A tyrosine on one of the target's helices sits amid a patch of leucine, isoleucine and methionine side chains, with acidic residues around its edges. The target is a DUF2508 family protein from unclassified Lachnospiraceae, possibly a single domain of it, and the binder is a nanobody.

Target sequence: MIFSSRGKKEQALPCFQNDVRAELTELKQRMNEAYARLDYTTDPMLIDSCIYEINATSLRYEYLLGQLKKL

Starting nanobody: QVQLQESGGGLVQAGGSLRLSCAASGTDFSRSRFGWYRQAPGKEREFVATIFTTVLIKYADSVKGRFTISRDNAKNTVYLQMNSLKPEDTAVYYCAVKEYLSGTRGDDYDYWGQGTQVTVSS

Predicted starting complex, target first:
């Protein structure tokens, strides 16, 4: 069915190359910010939350970077 | 409890290569930061490289472009590939781990290995 969204943020399809580069920049910034927060975070649940965020953003960064290099 | 065992050191000619391994046990490996440090006789221990994720890697300026840190979570092992070795790289190399969920705070690493000797002859 084609009435689904107009190809905005919900697409499962590959992003435009500029969209991928913008996402890589955003992911790196989020990753670095979470990594910096980890140095002064003391609550065990918040530490674990930070580590999950860092790992998730790192994996997506590597995936998108790999896709970009194939193009 | 936590144990870090370095291996792969030895004698090599200048310009040569070595790969160090750090096998870790008793640690939450995938959630820990690892680092390599080195200490030459009569000198302070100095930072070489650190890795948290494959994206979050840092090197000392003196080794950039020559050394590569990596990790294999399936083998609970951290590596240091050392290329284009120079006599000034001669040192005992130590692996270290920081466990964020252990409750220990600060920038210092929580556990250290016993070290492996690297000797680079001219």

Every structure and binding effect here, however plausible, is computed rather than measured. Residues are numbered sequentially along each chain, not by an antibody scheme.

At the start, the binder's CDR1 reaches target D48 and I51. CDR2 covers that tyrosine, Y35, and extends to E62, while CDR3 lies by target L38 and I47. Each mutant is made from the best design so far, the incumbent, and compared with it. Edits always refer to the binder.

## Mutant 1

Problem: What does Y100R do in CDR3?

Solution: It makes a far poorer predicted binder. Y100 rests against target L38, whereas the arginine mutant has no reliable pose from which to read contacts. A flexible, charged side chain may be a poor substitute for a ring on this nonpolar surface.

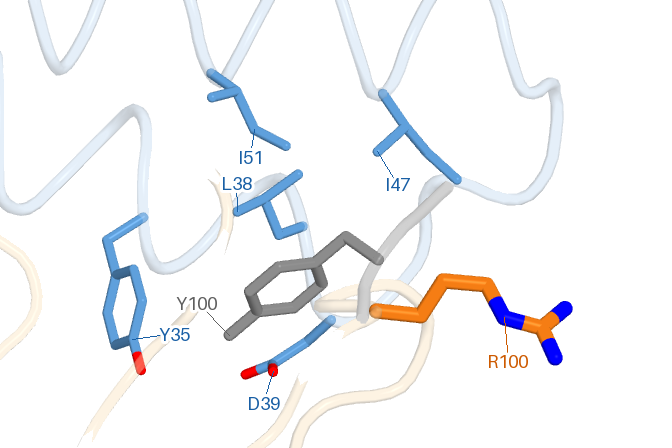
Y100R near target Y35, L38, D39, I47 and I51, with the old side chain gray, the new one orange and target residues blue. Each close-up shows one of several predicted models, with close polar atoms joined by dashes; a bond that most other predictions lack is treated as absent in the text.

## Mutant 2

Problem: How does T53N+Y100W, spanning CDR2 and CDR3, fare?

Solution: It ranks better and becomes the incumbent. N53 keeps threonine's hydrogen bond to target S58 and adds one to target N55. W100 retains target L38, reaches Y35 and hydrogen-bonds to D39. Tryptophan's broad ring and NH plausibly suit this partly polar spot, but neither edit can be credited alone.

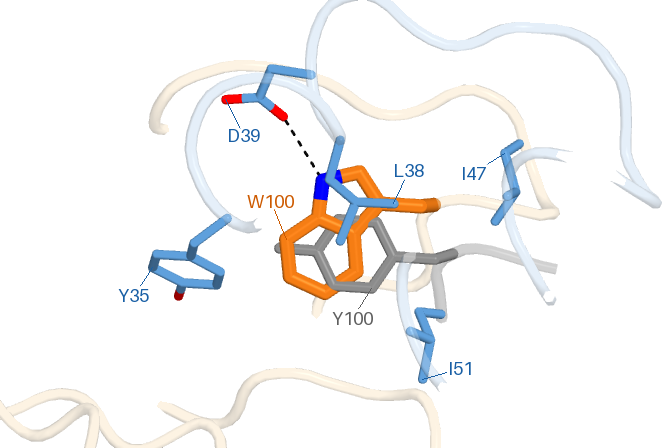
Y100W with target Y35, L38, D39, I47 and I51.

## Mutant 3

Problem: What follows from T54S+L56I in CDR2?

Solution: The pair is predicted to be tolerated, with no gain, so the incumbent stays. S54 still hydrogen-bonds to target E62, and I56 touches target M31 and Y35 as leucine does. Both edits preserve the local chemistry, although binder V55 loses target K28.

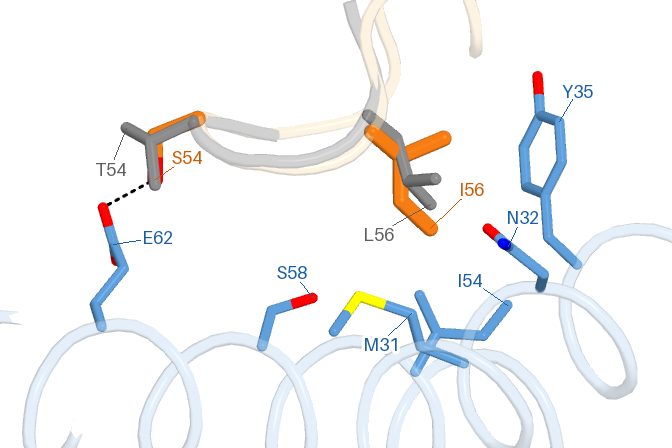
T54S+L56I with target M31, N32, Y35, I54, S58 and E62.

## Mutant 4

Problem: How does L101P in CDR3 affect the design?

Solution: Computed binding goes up, and the edit is carried forward. Leucine touches target P44 and I47, proline only I47. Binder R105 gains target Y40, but other contacts disappear, so the contacts do not explain the improvement. Proline may stiffen the loop in a useful shape.

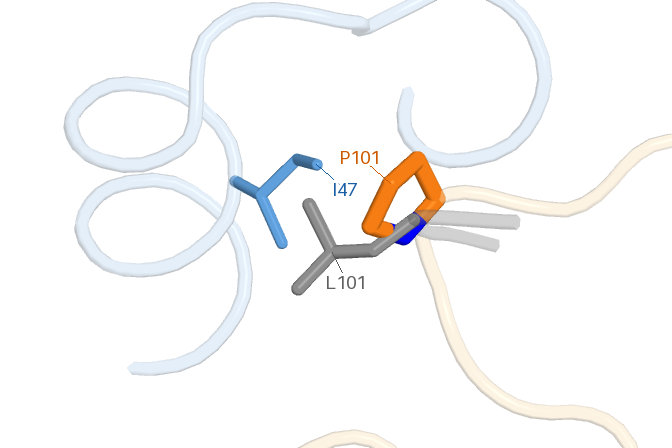
L101P beside target I47, with the old binder laid onto the new pose.

## Mutant 5

Problem: What is the effect of L56A in CDR2?

Solution: It is predicted to be harmful. Alanine still meets target Y35 and also touches M31, but binder R33 and W100 both lose their hold on Y35. Leucine's bulk may help organize the packing around that ring.

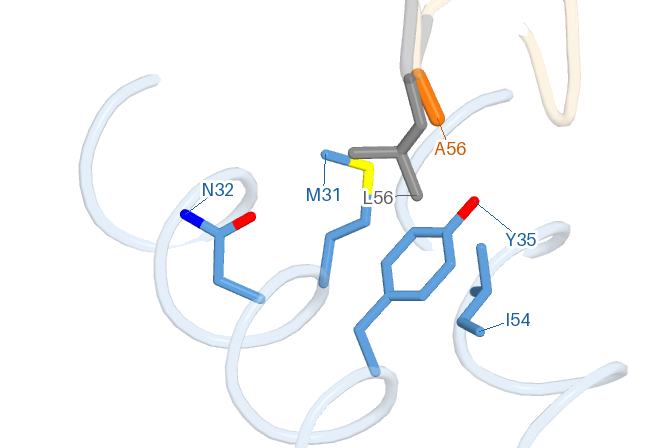
L56A with target M31, N32, Y35 and I54.

## Mutant 6

Problem: Where does R31Y in CDR1 rank?

Solution: It ranks worse. R31 forms a salt bridge with target D48 and lies against I51. Tyrosine keeps I51, adds I47 and hydrogen-bonds to D48, but a neutral hydroxyl probably cannot replace the charge pair. Binder W100 also loses its hydrogen bond to target D39.

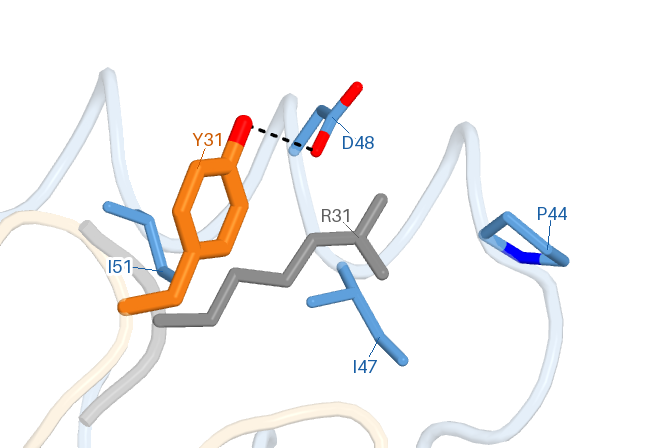
R31Y with target P44, I47, D48 and I51.

## Mutant 7

Problem: What does L56I do on its own?

Solution: Computed binding is essentially unchanged, and leucine stays. Isoleucine keeps target Y35 and adds M31. Either isomer seems to supply enough nonpolar bulk.

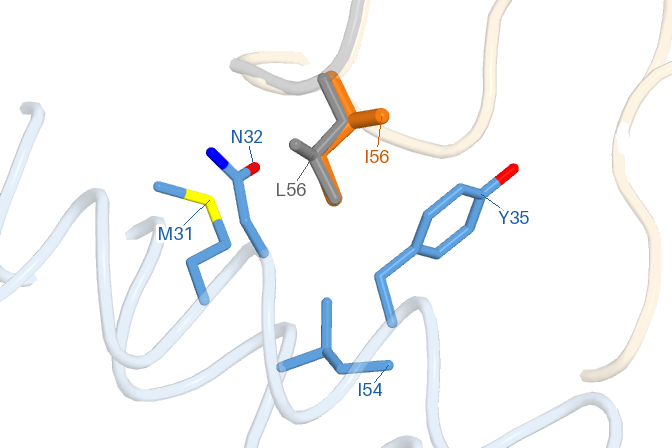
L56I with target M31, N32, Y35 and I54.

## Mutant 8

Problem: How does the design respond to R31G?

Solution: Computed binding goes down sharply. Glycine gives up the salt bridge to target D48 and only grazes I51. Binder F52 loses target I51 too, and binder N53 loses its hydrogen bonds. A new salt bridge from binder R33 to target D39 does not compensate, suggesting that R31 anchors its neighbours as well.

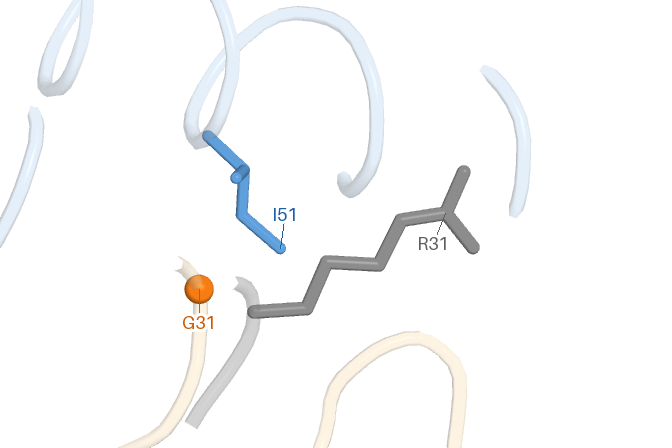
R31G beside target I51, with the old binder laid onto the new pose.

## Mutant 9

Problem: What happens with T54S alone?

Solution: It is predicted to be harmless but no help, and is not kept. Serine's hydroxyl bonds to target E62 just as threonine's does, so the extra methyl group appears dispensable.

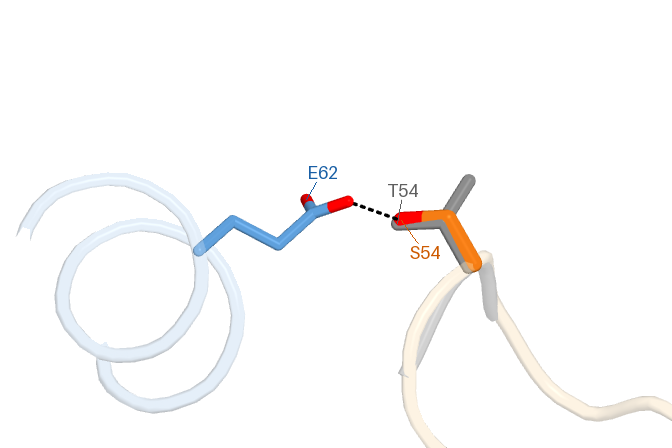
T54S beside target E62.

## Mutant 10

Problem: What comes of W100R+P101R in CDR3?

Solution: The pair is predicted to be severely damaging. R100 keeps target L38, reaches I51 and forms a salt bridge with D39, but loses Y35. R101 scarcely reaches target I47, where proline packs. The blame cannot be divided, though together with Y100R this suggests that nonpolar packing matters more here than added charge.

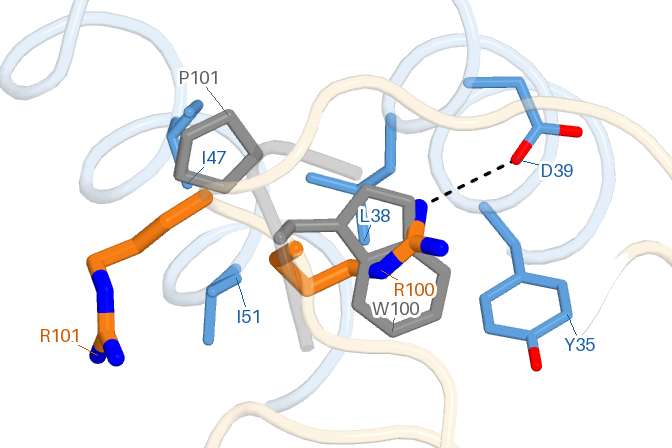
W100R+P101R with target Y35, L38, D39, I47 and I51.

## Mutant 11

Problem: How does R33K+R105V, in CDR1 and CDR3, compare?

Solution: This mutant is a poorer predicted binder. K33 preserves the hydrogen bond to target Y35, but V105 only brushes target D39, whereas arginine lies along D39 and Y40. Binder F52, W100 and P101 also shed contacts. Shortening residue 105 may loosen CDR3, although neither edit is tested alone.

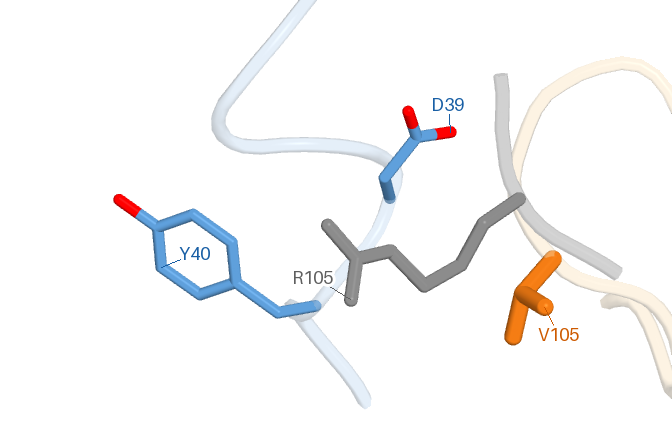
R105V with target D39 and Y40.

## Mutant 12

Problem: What does R31F do?

Solution: It ranks far worse. Phenylalanine lies against target D48, I51 and Y52, but offers the carboxylate neither a charge nor a hydrogen bond. That may be why it costs more than tyrosine. Binder W100 also loses its grip on target Y35 and D39.

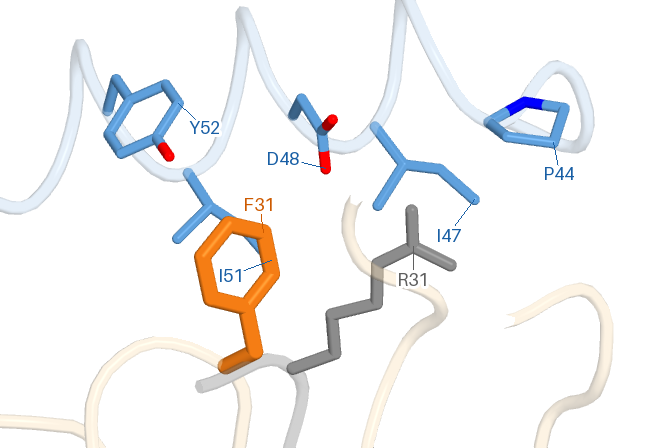
R31F with target P44, I47, D48, I51 and Y52.

## Mutant 13

Problem: What results from S30F+N53Q, in CDR1 and CDR2?

Solution: It ranks about level with the incumbent, which stays. F30 covers target D48, I51 and Y52, where serine hardly reaches I51. Q53 keeps the hydrogen bond to target N55 but not to S58. Meanwhile, binder T54 loses target E62, and binder V55 loses target M31 and Y61. Gains at one end may cancel losses at the other.

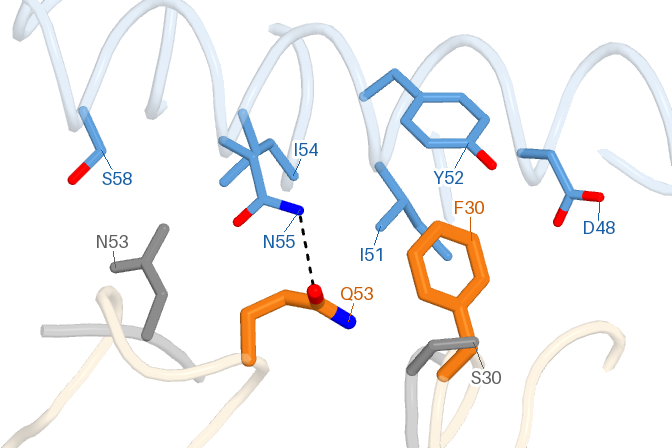
S30F+N53Q with target D48, I51, Y52, I54, N55 and S58.

## Mutant 14

Problem: How does T104R in CDR3 fare?

Solution: It is predicted to be neutral and is not adopted. Threonine and arginine alike only skim target D39, so the new charge seems to find no partner.

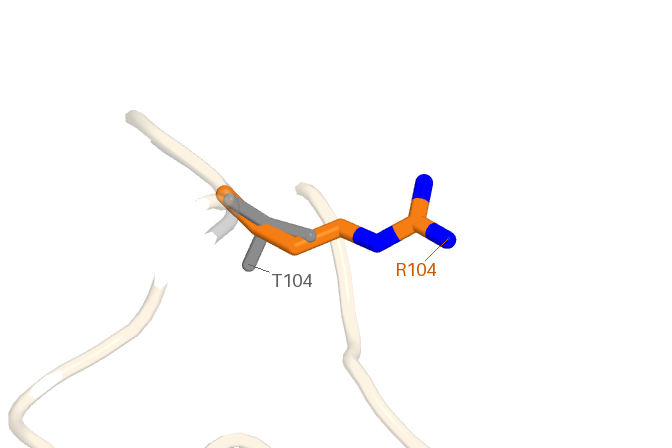
T104R, with no target residue close enough to be drawn.

## Mutant 15

Problem: What is the outcome of L56Y?

Solution: Computed binding goes down. Tyrosine keeps target Y35 and adds M31, much as the tolerated isoleucine does, so the contacts alone do not account for the drop. The ring may be too large or rigid for this position.

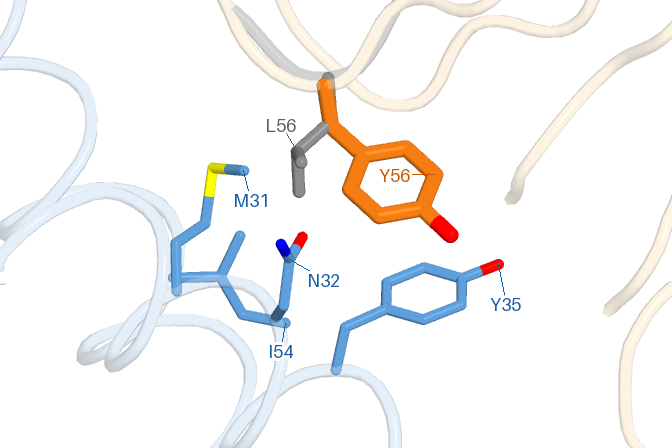
L56Y with target M31, N32, Y35 and I54.

## Mutant 16

Problem: What follows from R31V?

Solution: It is predicted to be very harmful. Valine keeps target I51 but cannot pair with D48. The pose shifts, and binder R33, F52 and N53 each lose a contact. Every replacement tried for R31 removes the salt bridge and ranks lower, which points to the importance of its charge and reach.

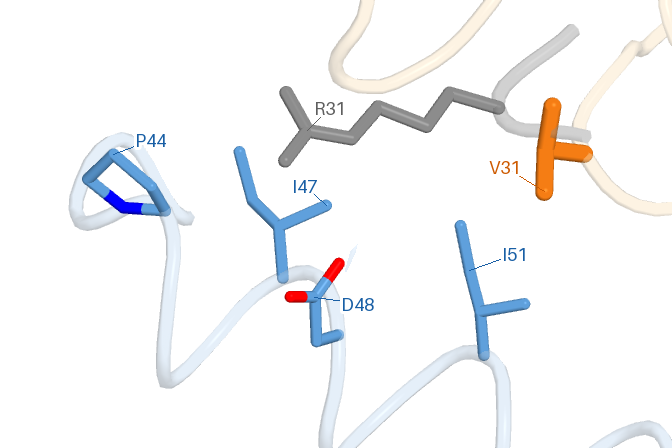
R31V with target P44, I47, D48 and I51.

## Mutant 17

Problem: What does V55I do in CDR2?

Solution: It yields a better predicted binder, the new incumbent. Isoleucine keeps valine's contacts with target M31, S58, Y61 and E62 and extends to K28, probably filling the space more fully. Binder L56 gains target M31 and N32, and binder R33 forms a salt bridge with target D39. The gain comes despite binder N53 losing its hydrogen bonds and binder F52 losing target I51.

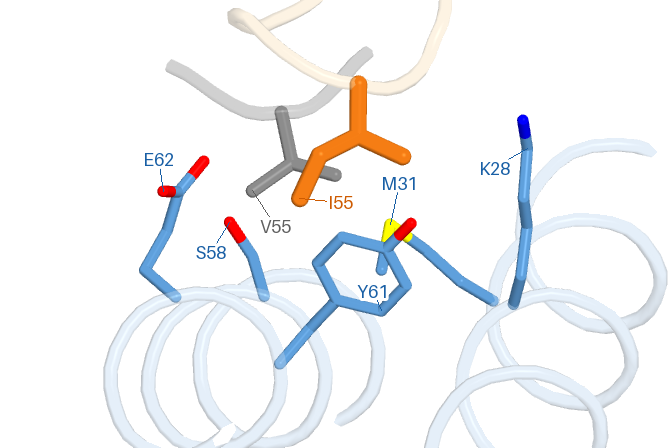
V55I with target K28, M31, S58, Y61 and E62.

## Mutant 18

Problem: How does L56P compare with the incumbent?

Solution: It ranks much worse. Leucine touches target M31, N32 and Y35, while proline makes no lasting contact. Next door, binder I55 loses target K28 and E62. Proline's constrained backbone may distort CDR2.

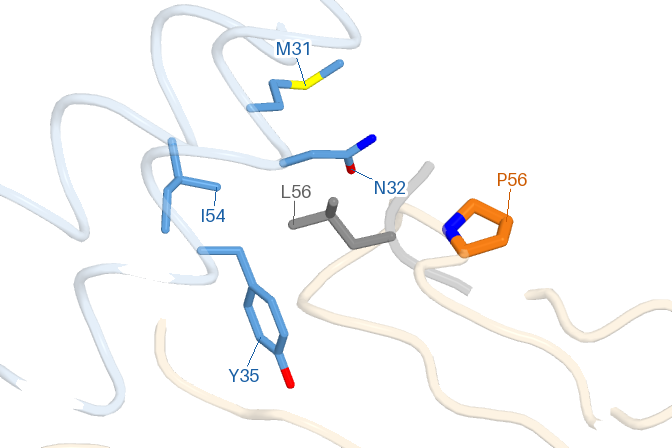
L56P with target M31, N32, Y35 and I54.

## Mutant 19

Problem: What is the effect of F52I in CDR2?

Solution: Computed binding falls steeply. Phenylalanine spans target Y35, L38 and I54, but isoleucine reaches only Y35. The salt bridge from binder R33 to target D39 also disappears. A broad ring seems necessary to cover this central nonpolar patch.

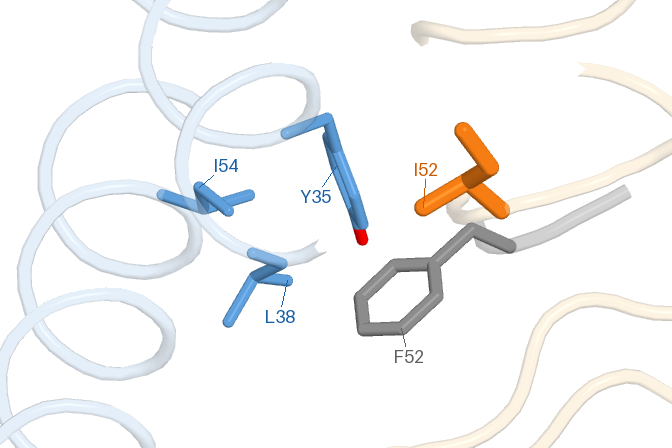
F52I with target Y35, L38 and I54.

## What the target wants

The best design overall is mutant 17, carrying T53N+V55I+Y100W+L101P. It is a far better predicted binder than the start, and its interface is modelled with confidence.

Final nanobody: QVQLQESGGGLVQAGGSLRLSCAASGTDFSRSRFGWYRQAPGKEREFVATIFNTILIKYADSVKGRFTISRDNAKNTVYLQMNSLKPEDTAVYYCAVKEWPSGTRGDDYDYWGQGTQVTVSS

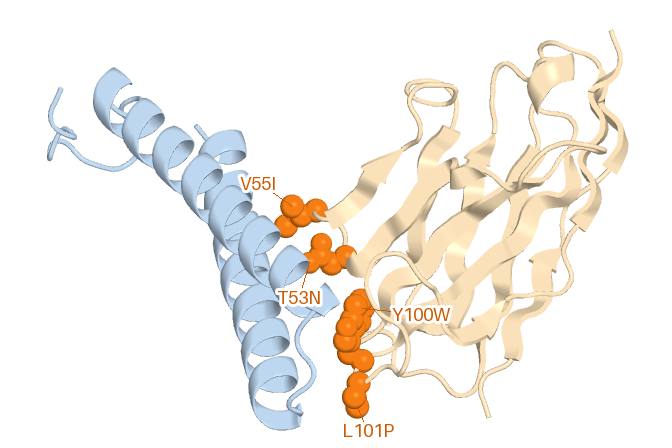
The final complex, with the target pale blue, the binder pale orange and side chains that differ from the start as orange spheres.

The predictions favor a nonpolar centre built on CDR2. Binder position 52 suits an aromatic ring over target Y35, L38 and I54. Position 55 prefers isoleucine to valine against target M31 and Y61, and position 56 suits leucine or isoleucine beside target Y35. In CDR3, they favor proline at 101 and, with credit shared with N53, tryptophan at 100, which finally rests on target L38 and I47 and hydrogen-bonds to the L38 backbone.

At the acidic rim, they favor binder R31 paired with target D48, and accept either threonine or serine at binder 54 facing target E62. Binder R33 and K98 form salt bridges with target D39, though neither is tested alone.

The predictions argue against losing R31, shrinking F52, placing arginine at 100, or putting alanine, tyrosine or proline at 56. Extra contacts or charges alone do not ensure better predicted binding.